The target was the archaeal phage-derived protein Gp49-like (DUF891).

Target sequence: MGNYEVFATDTFKKVYSALDGSEKQWIDKTKENLKENPTGKILQFQWFREKKFNNKRLFYLIDEENKKILFVGFATKKEQQKIIDFVVENNKELFELLKNLRTY

Starting minibinder: HPAFEGLSEEEQQKKAERLLGFMVRQAKEAAKSPDPEKREKGKELLRIVAELARAGKTTKEIAIFLLGQADHFVPPFNN

All structures and binding effects described here were computed, and it would take experiments to confirm them.

The first mutant, N79Y, changed the binder's C-terminal asparagine, which hydrogen-bonded to target D28 and K31 and rested against D28. It was predicted to bind more weakly than the start and was set aside. The tyrosine found no lasting contact, probably because its long ring could not reproduce the amide's hydrogen bonds.

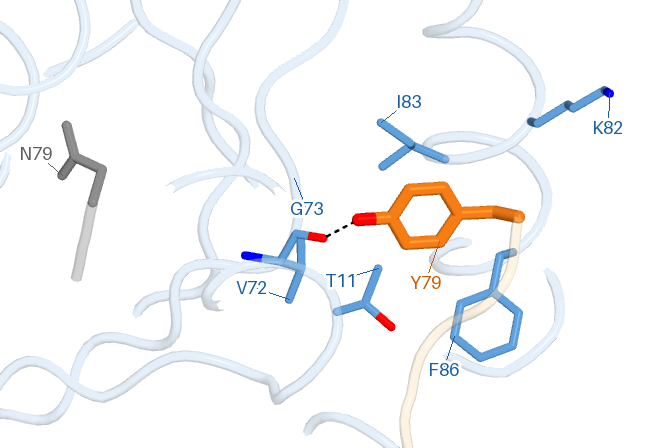
N79Y near target T11, K82 and F86, with the old binder overlaid on the new pose, the old side chain gray, the new one orange and target residues blue. These views use one predicted model apiece and draw its polar contacts as dashes; the text counts only contacts that most of the models share.

S33N replaced a binder loop serine that had no consistent contact with the target. Predicted binding was improved, making this the best design so far. The asparagine only grazed target D10, so a longer polar reach is at most a tentative explanation.

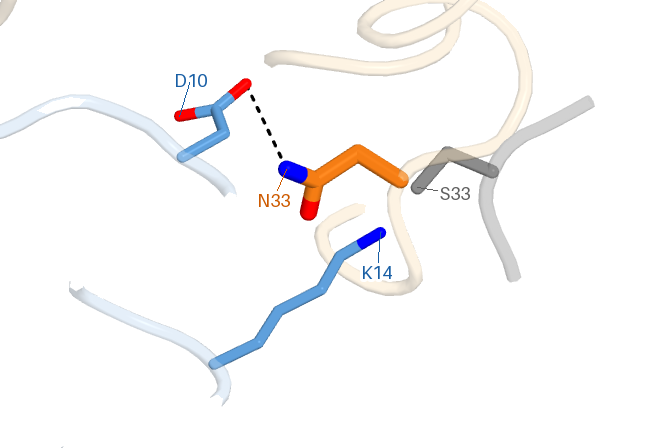
S33N beside target D10 and K14.

On top of S33N, D71E lengthened an acidic side chain in binder helix 3 that just brushed target L101. The predicted effect was strongly positive, and the edit was carried forward. The glutamate packed against L101, suggesting that its extra methylene supplied useful reach while preserving the charge.

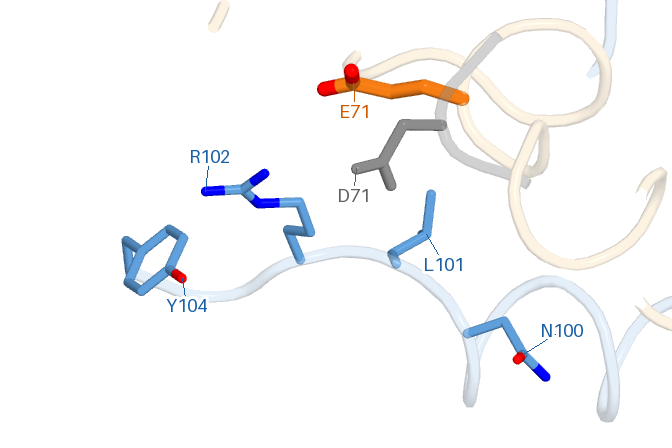
D71E with target N100, L101, R102 and Y104.

In binder helix 1, Q26R put arginine in place of a glutamine that lightly touched target F86. This mutant was predicted to bind much more weakly than the best design so far. It could not be placed reliably on the target, but a longer, charged side chain may be hard to accommodate beside that aromatic ring.

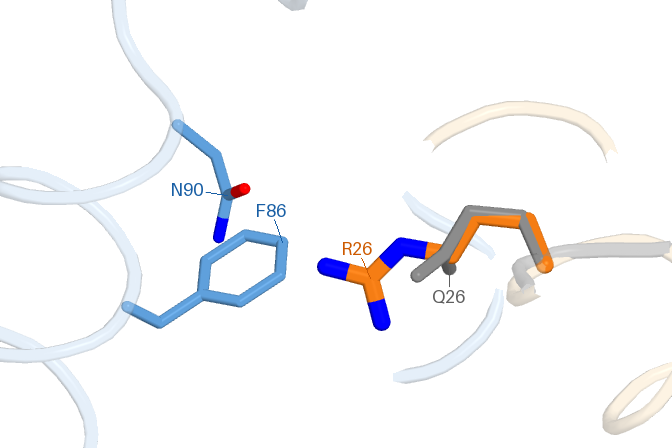
Q26R overlaid on the earlier pose, near target F86 and N90.

F77L altered a binder loop residue nestled among target V6, F7, A8, F12, Y16, I27, K31 and F71, with a backbone hydrogen bond to V6. The edit was predicted to be very damaging. No dependable bound structure emerged, and leucine, although hydrophobic, probably filled this pocket less well than a broad, flat ring.

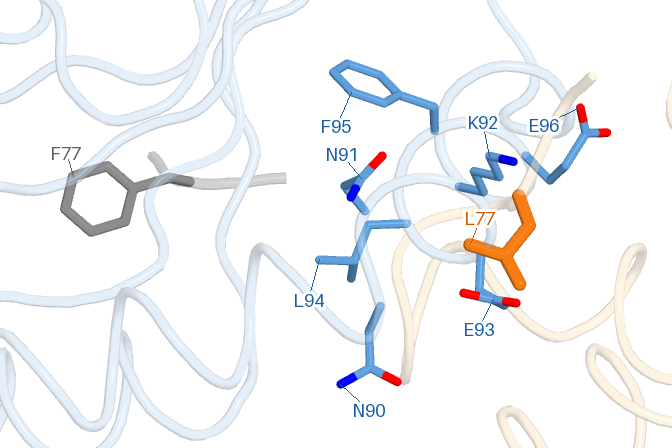
F77L superimposed on the earlier pose, with target N90 through E96.

F77M offered the same pocket a flexible methionine instead of the phenylalanine. Predicted binding was greatly reduced, and the binder's placement was uncertain. Flexibility apparently could not substitute for the size and shape of the ring.

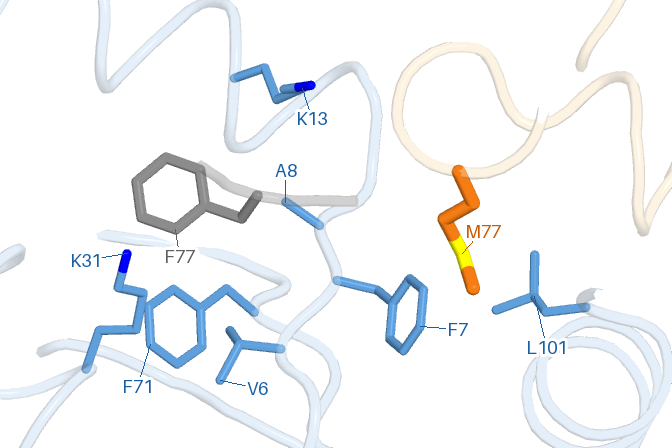
F77M on the earlier pose, with target V6, F7, K31 and F71.

L19F enlarged a leucine in binder helix 1 that lay against target E93 and E96. It was computed to be highly unfavorable, with no clear binding arrangement. Leucine can pack along the carbon stems of glutamates, where a rigid ring may have lacked room.

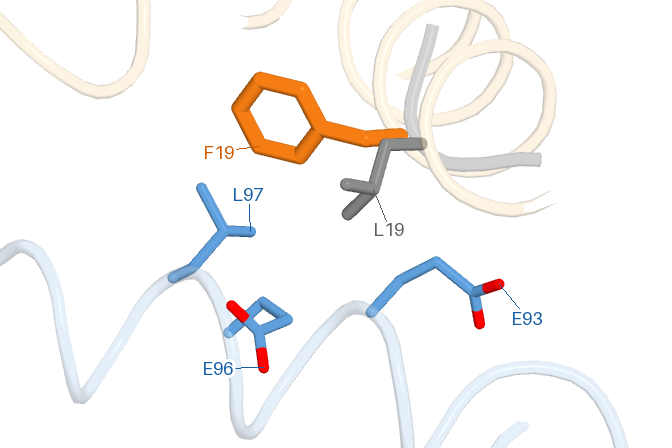
L19F placed on the earlier pose, beside target E93, E96 and L97.

L67H introduced histidine into binder helix 3, where leucine had rested on target E96 and N100. The predicted effect was strongly negative. The model was too uncertain to show new contacts, though a polar ring plausibly made a poor replacement for leucine's nonpolar surface.

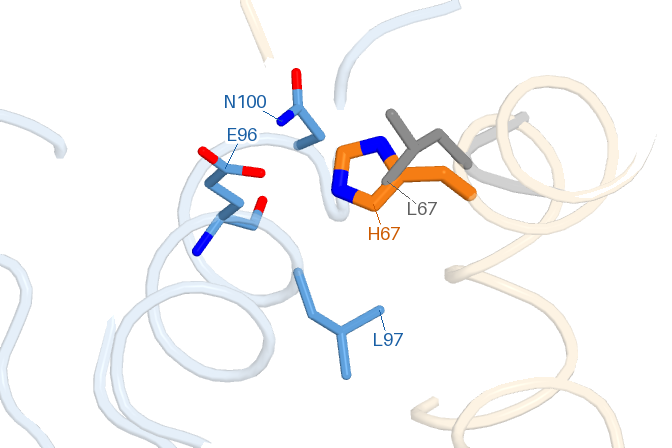
L67H with target E96, L97 and N100.

E71F exchanged the binder's newly adopted glutamate, which packed against target L101, for phenylalanine. This mutant was predicted to bind far more weakly, so glutamate stayed. The ring settled on target Y104 instead, and binder V74 gained contact with target A8. However, binder F22 lost its packing with target L97, as did binder A70 with target N100 and L101. The bulky ring may have made its new contact at the cost of shifting the wider interface.

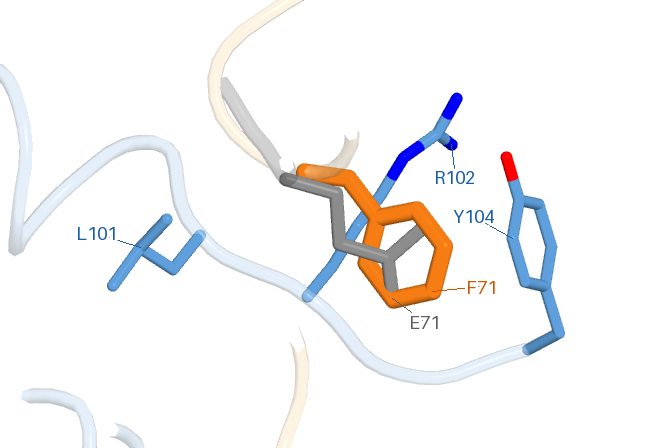
E71F near target L101, R102 and Y104.

K14E reversed the charge of a lysine in binder helix 1 that had no stable partner on the target. Predicted binding was reduced. The glutamate had no partner either, so contacts did not explain the result, though longer-range repulsion from the target's acidic residues is possible.

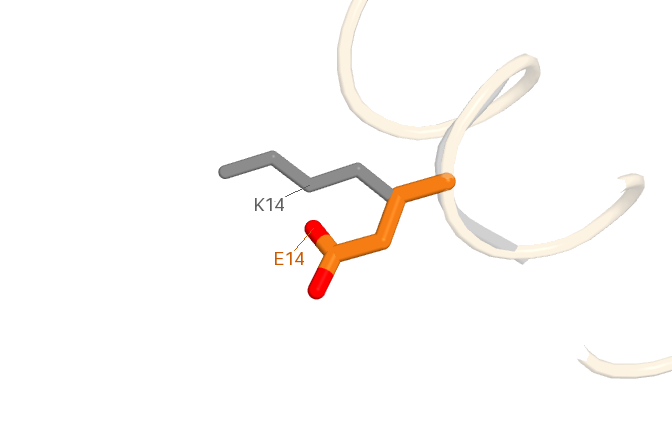
K14E, with no target residue near enough to draw.

P76V replaced a binder loop proline that leaned on target F7 and hydrogen-bonded through its backbone to target K13. The edit was predicted to be severely damaging and yielded no trustworthy complex. Proline restricts backbone motion, so it may have held the loop in shape for neighboring binder F77.

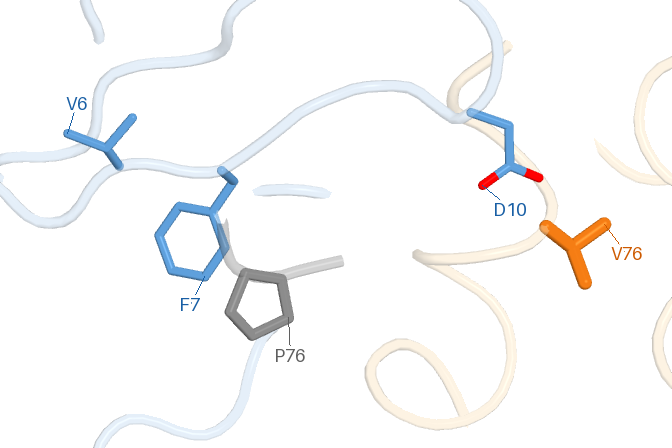
P76V overlaid on the earlier pose, with target V6, F7 and D10.

In the same binder loop, V74N changed a valine surrounded by target L70, L97, L98 and L101. Predicted binding was sharply reduced, leaving the bound geometry unresolved. An amide among leucines would probably give up water without finding replacement hydrogen bonds.

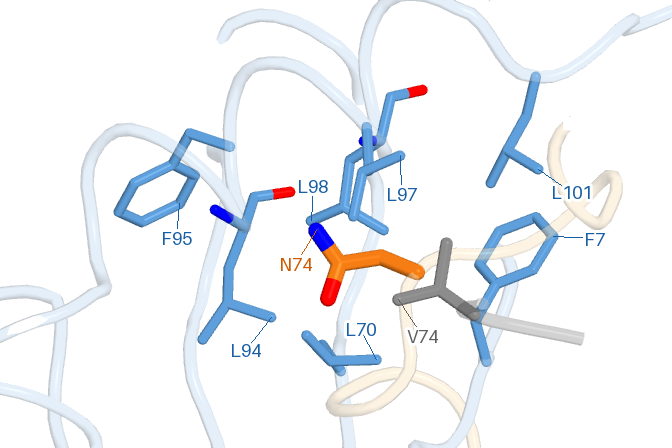
V74N on the earlier pose, among target L70, L97, L98 and L101.

Near the binder's N terminus, A3K swapped a loop alanine that skimmed target E96 for lysine. It was computed to be very unfavorable. Although a salt bridge might have seemed possible, no convincing complex was obtained, perhaps because the site had little room for a long side chain.

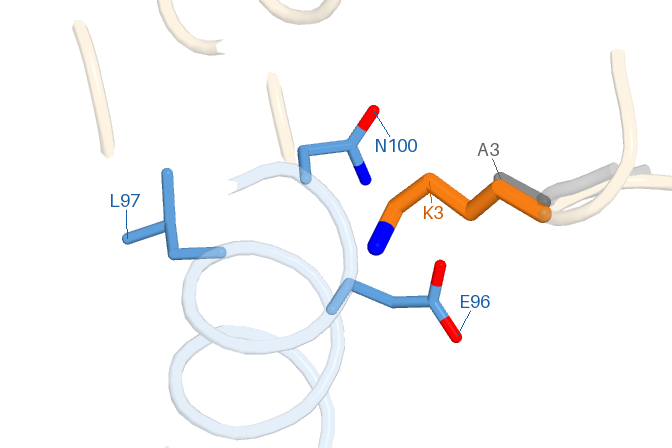
A3K superimposed on the earlier pose, near target E96, L97 and N100.

R18E reversed a charge in binder helix 1. The arginine formed salt bridges with target E89 and E93, hydrogen-bonded to the E89 backbone and lay along E93. The mutant was predicted to bind much more weakly and had no well-defined position on the target. Glutamate most likely turned attraction to this acidic patch into repulsion.

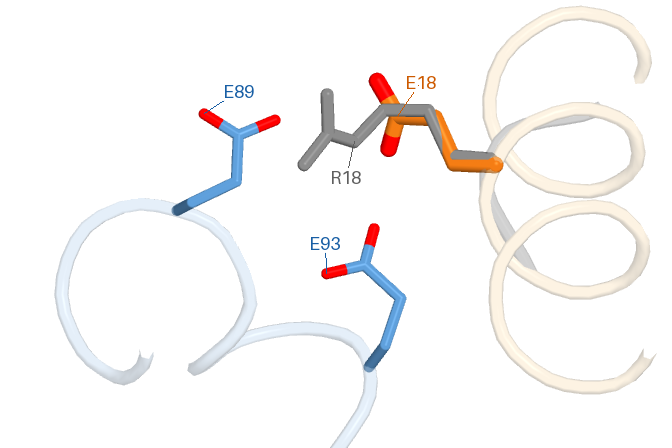
R18E placed on the earlier pose, beside target E89 and E93.

One helical turn along, F22W enlarged the binder ring that sat among target F86, N90, E93, L94 and L97. The predicted effect was large and negative. New contacts could not be assigned reliably, but tryptophan was probably too big for a site that already enclosed phenylalanine.

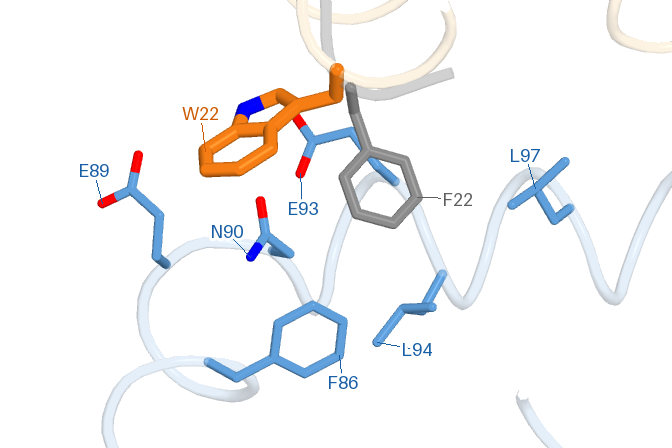
F22W on the earlier pose, with target F86, N90, E93, L94 and L97.

A27L added bulk to an alanine in binder helix 1 that made no regular target contact. Predicted binding was essentially unchanged, and the edit was not kept. Leucine also stayed clear of the target, which likely explains the tolerance.

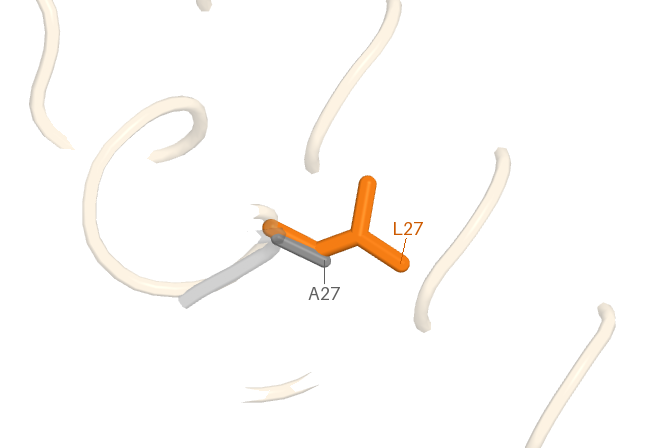
A27L, with no target residue within drawing range.

L67T revisited the binder leucine lying against target E96 and N100, this time with threonine. It was predicted to be highly damaging, and the binding mode was unclear. Threonine is shorter and less suited to helices, and together with histidine it suggested that this position benefits from leucine's shape and nonpolar character.

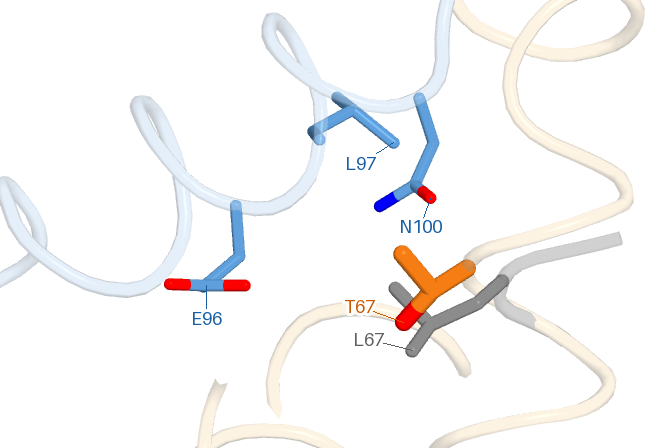
L67T beside target E96, L97 and N100.

F77P put proline in place of the binder's pocket-filling phenylalanine, whose backbone paired with target V6. This was computed to be strongly unfavorable, with no credible docked structure. Proline lacks both the aromatic ring and a backbone NH, so it may have disrupted packing and pairing together.

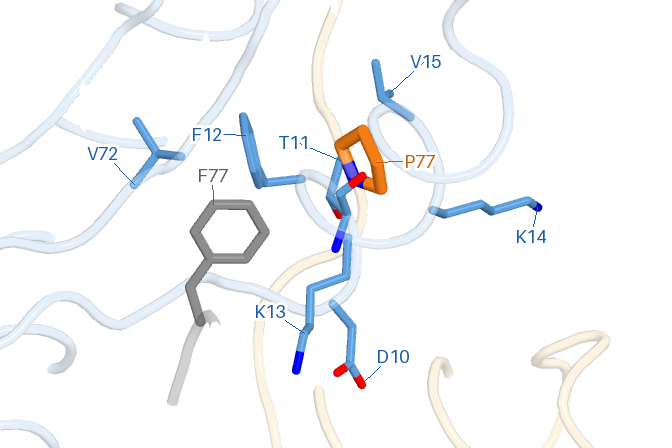
F77P overlaid on the earlier pose, with target D10 through V15 and V72.

A30I enlarged an alanine in binder helix 1 that only just reached target D10. The mutant was predicted to bind more tightly, and the edit was retained. The isoleucine packed against D10, and binder N33 gained a hydrogen bond to the same residue. These gains apparently outweighed binder E71 losing its packing with target L101 and binder K38 approaching the like charge of target K13.

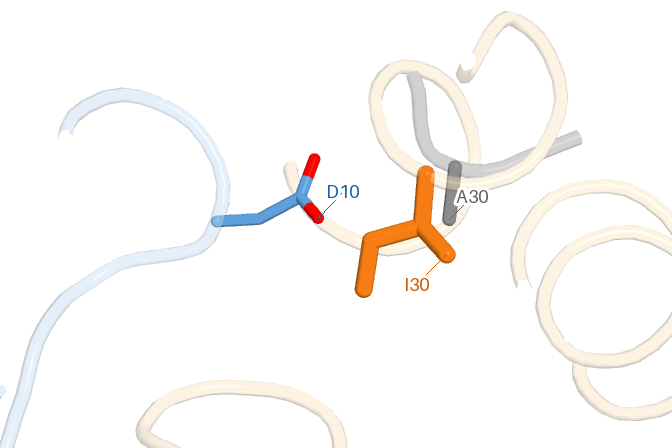
A30I next to target D10.

The best design overall combined S33N, D71E and A30I. It had a confidently modelled interface and was predicted to bind far more tightly than the start.

Final sequence: HPAFEGLSEEEQQKKAERLLGFMVRQAKEIAKNPDPEKREKGKELLRIVAELARAGKTTKEIAIFLLGQAEHFVPPFNN

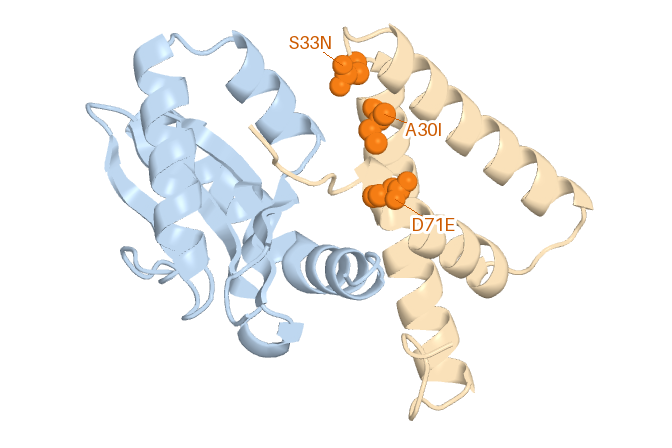
The whole final complex, with the target pale blue, the binder pale orange and the side chains changed by A30I, S33N and D71E as orange spheres.

For this target, the predictions favor a binder with closely fitted hydrophobic side chains. In the binder's C-terminal loop, that means F77 in the pocket around target F12, Y16 and I27, P76 beside it, and V74 against the target's leucine cluster, with backbone hydrogen bonds to target V6 and A8. On the binder's helices, it means L19, F22 and L67 along the target helix bearing E93 and L97, plus a positive R18 facing target E89 and E93.

At the edges, the predictions favor modest extensions of the binder: I30 and N33 toward target D10, and glutamate at position 71, although its packing with target L101 did not persist in the final model. They disfavor bulky rings at binder positions 19 and 71, a larger ring at 22, nonaromatic replacements at 77, polar residues at 67 and 74, long positive side chains at 3 and 26, negative charge at 14 and 18, and tyrosine at 79.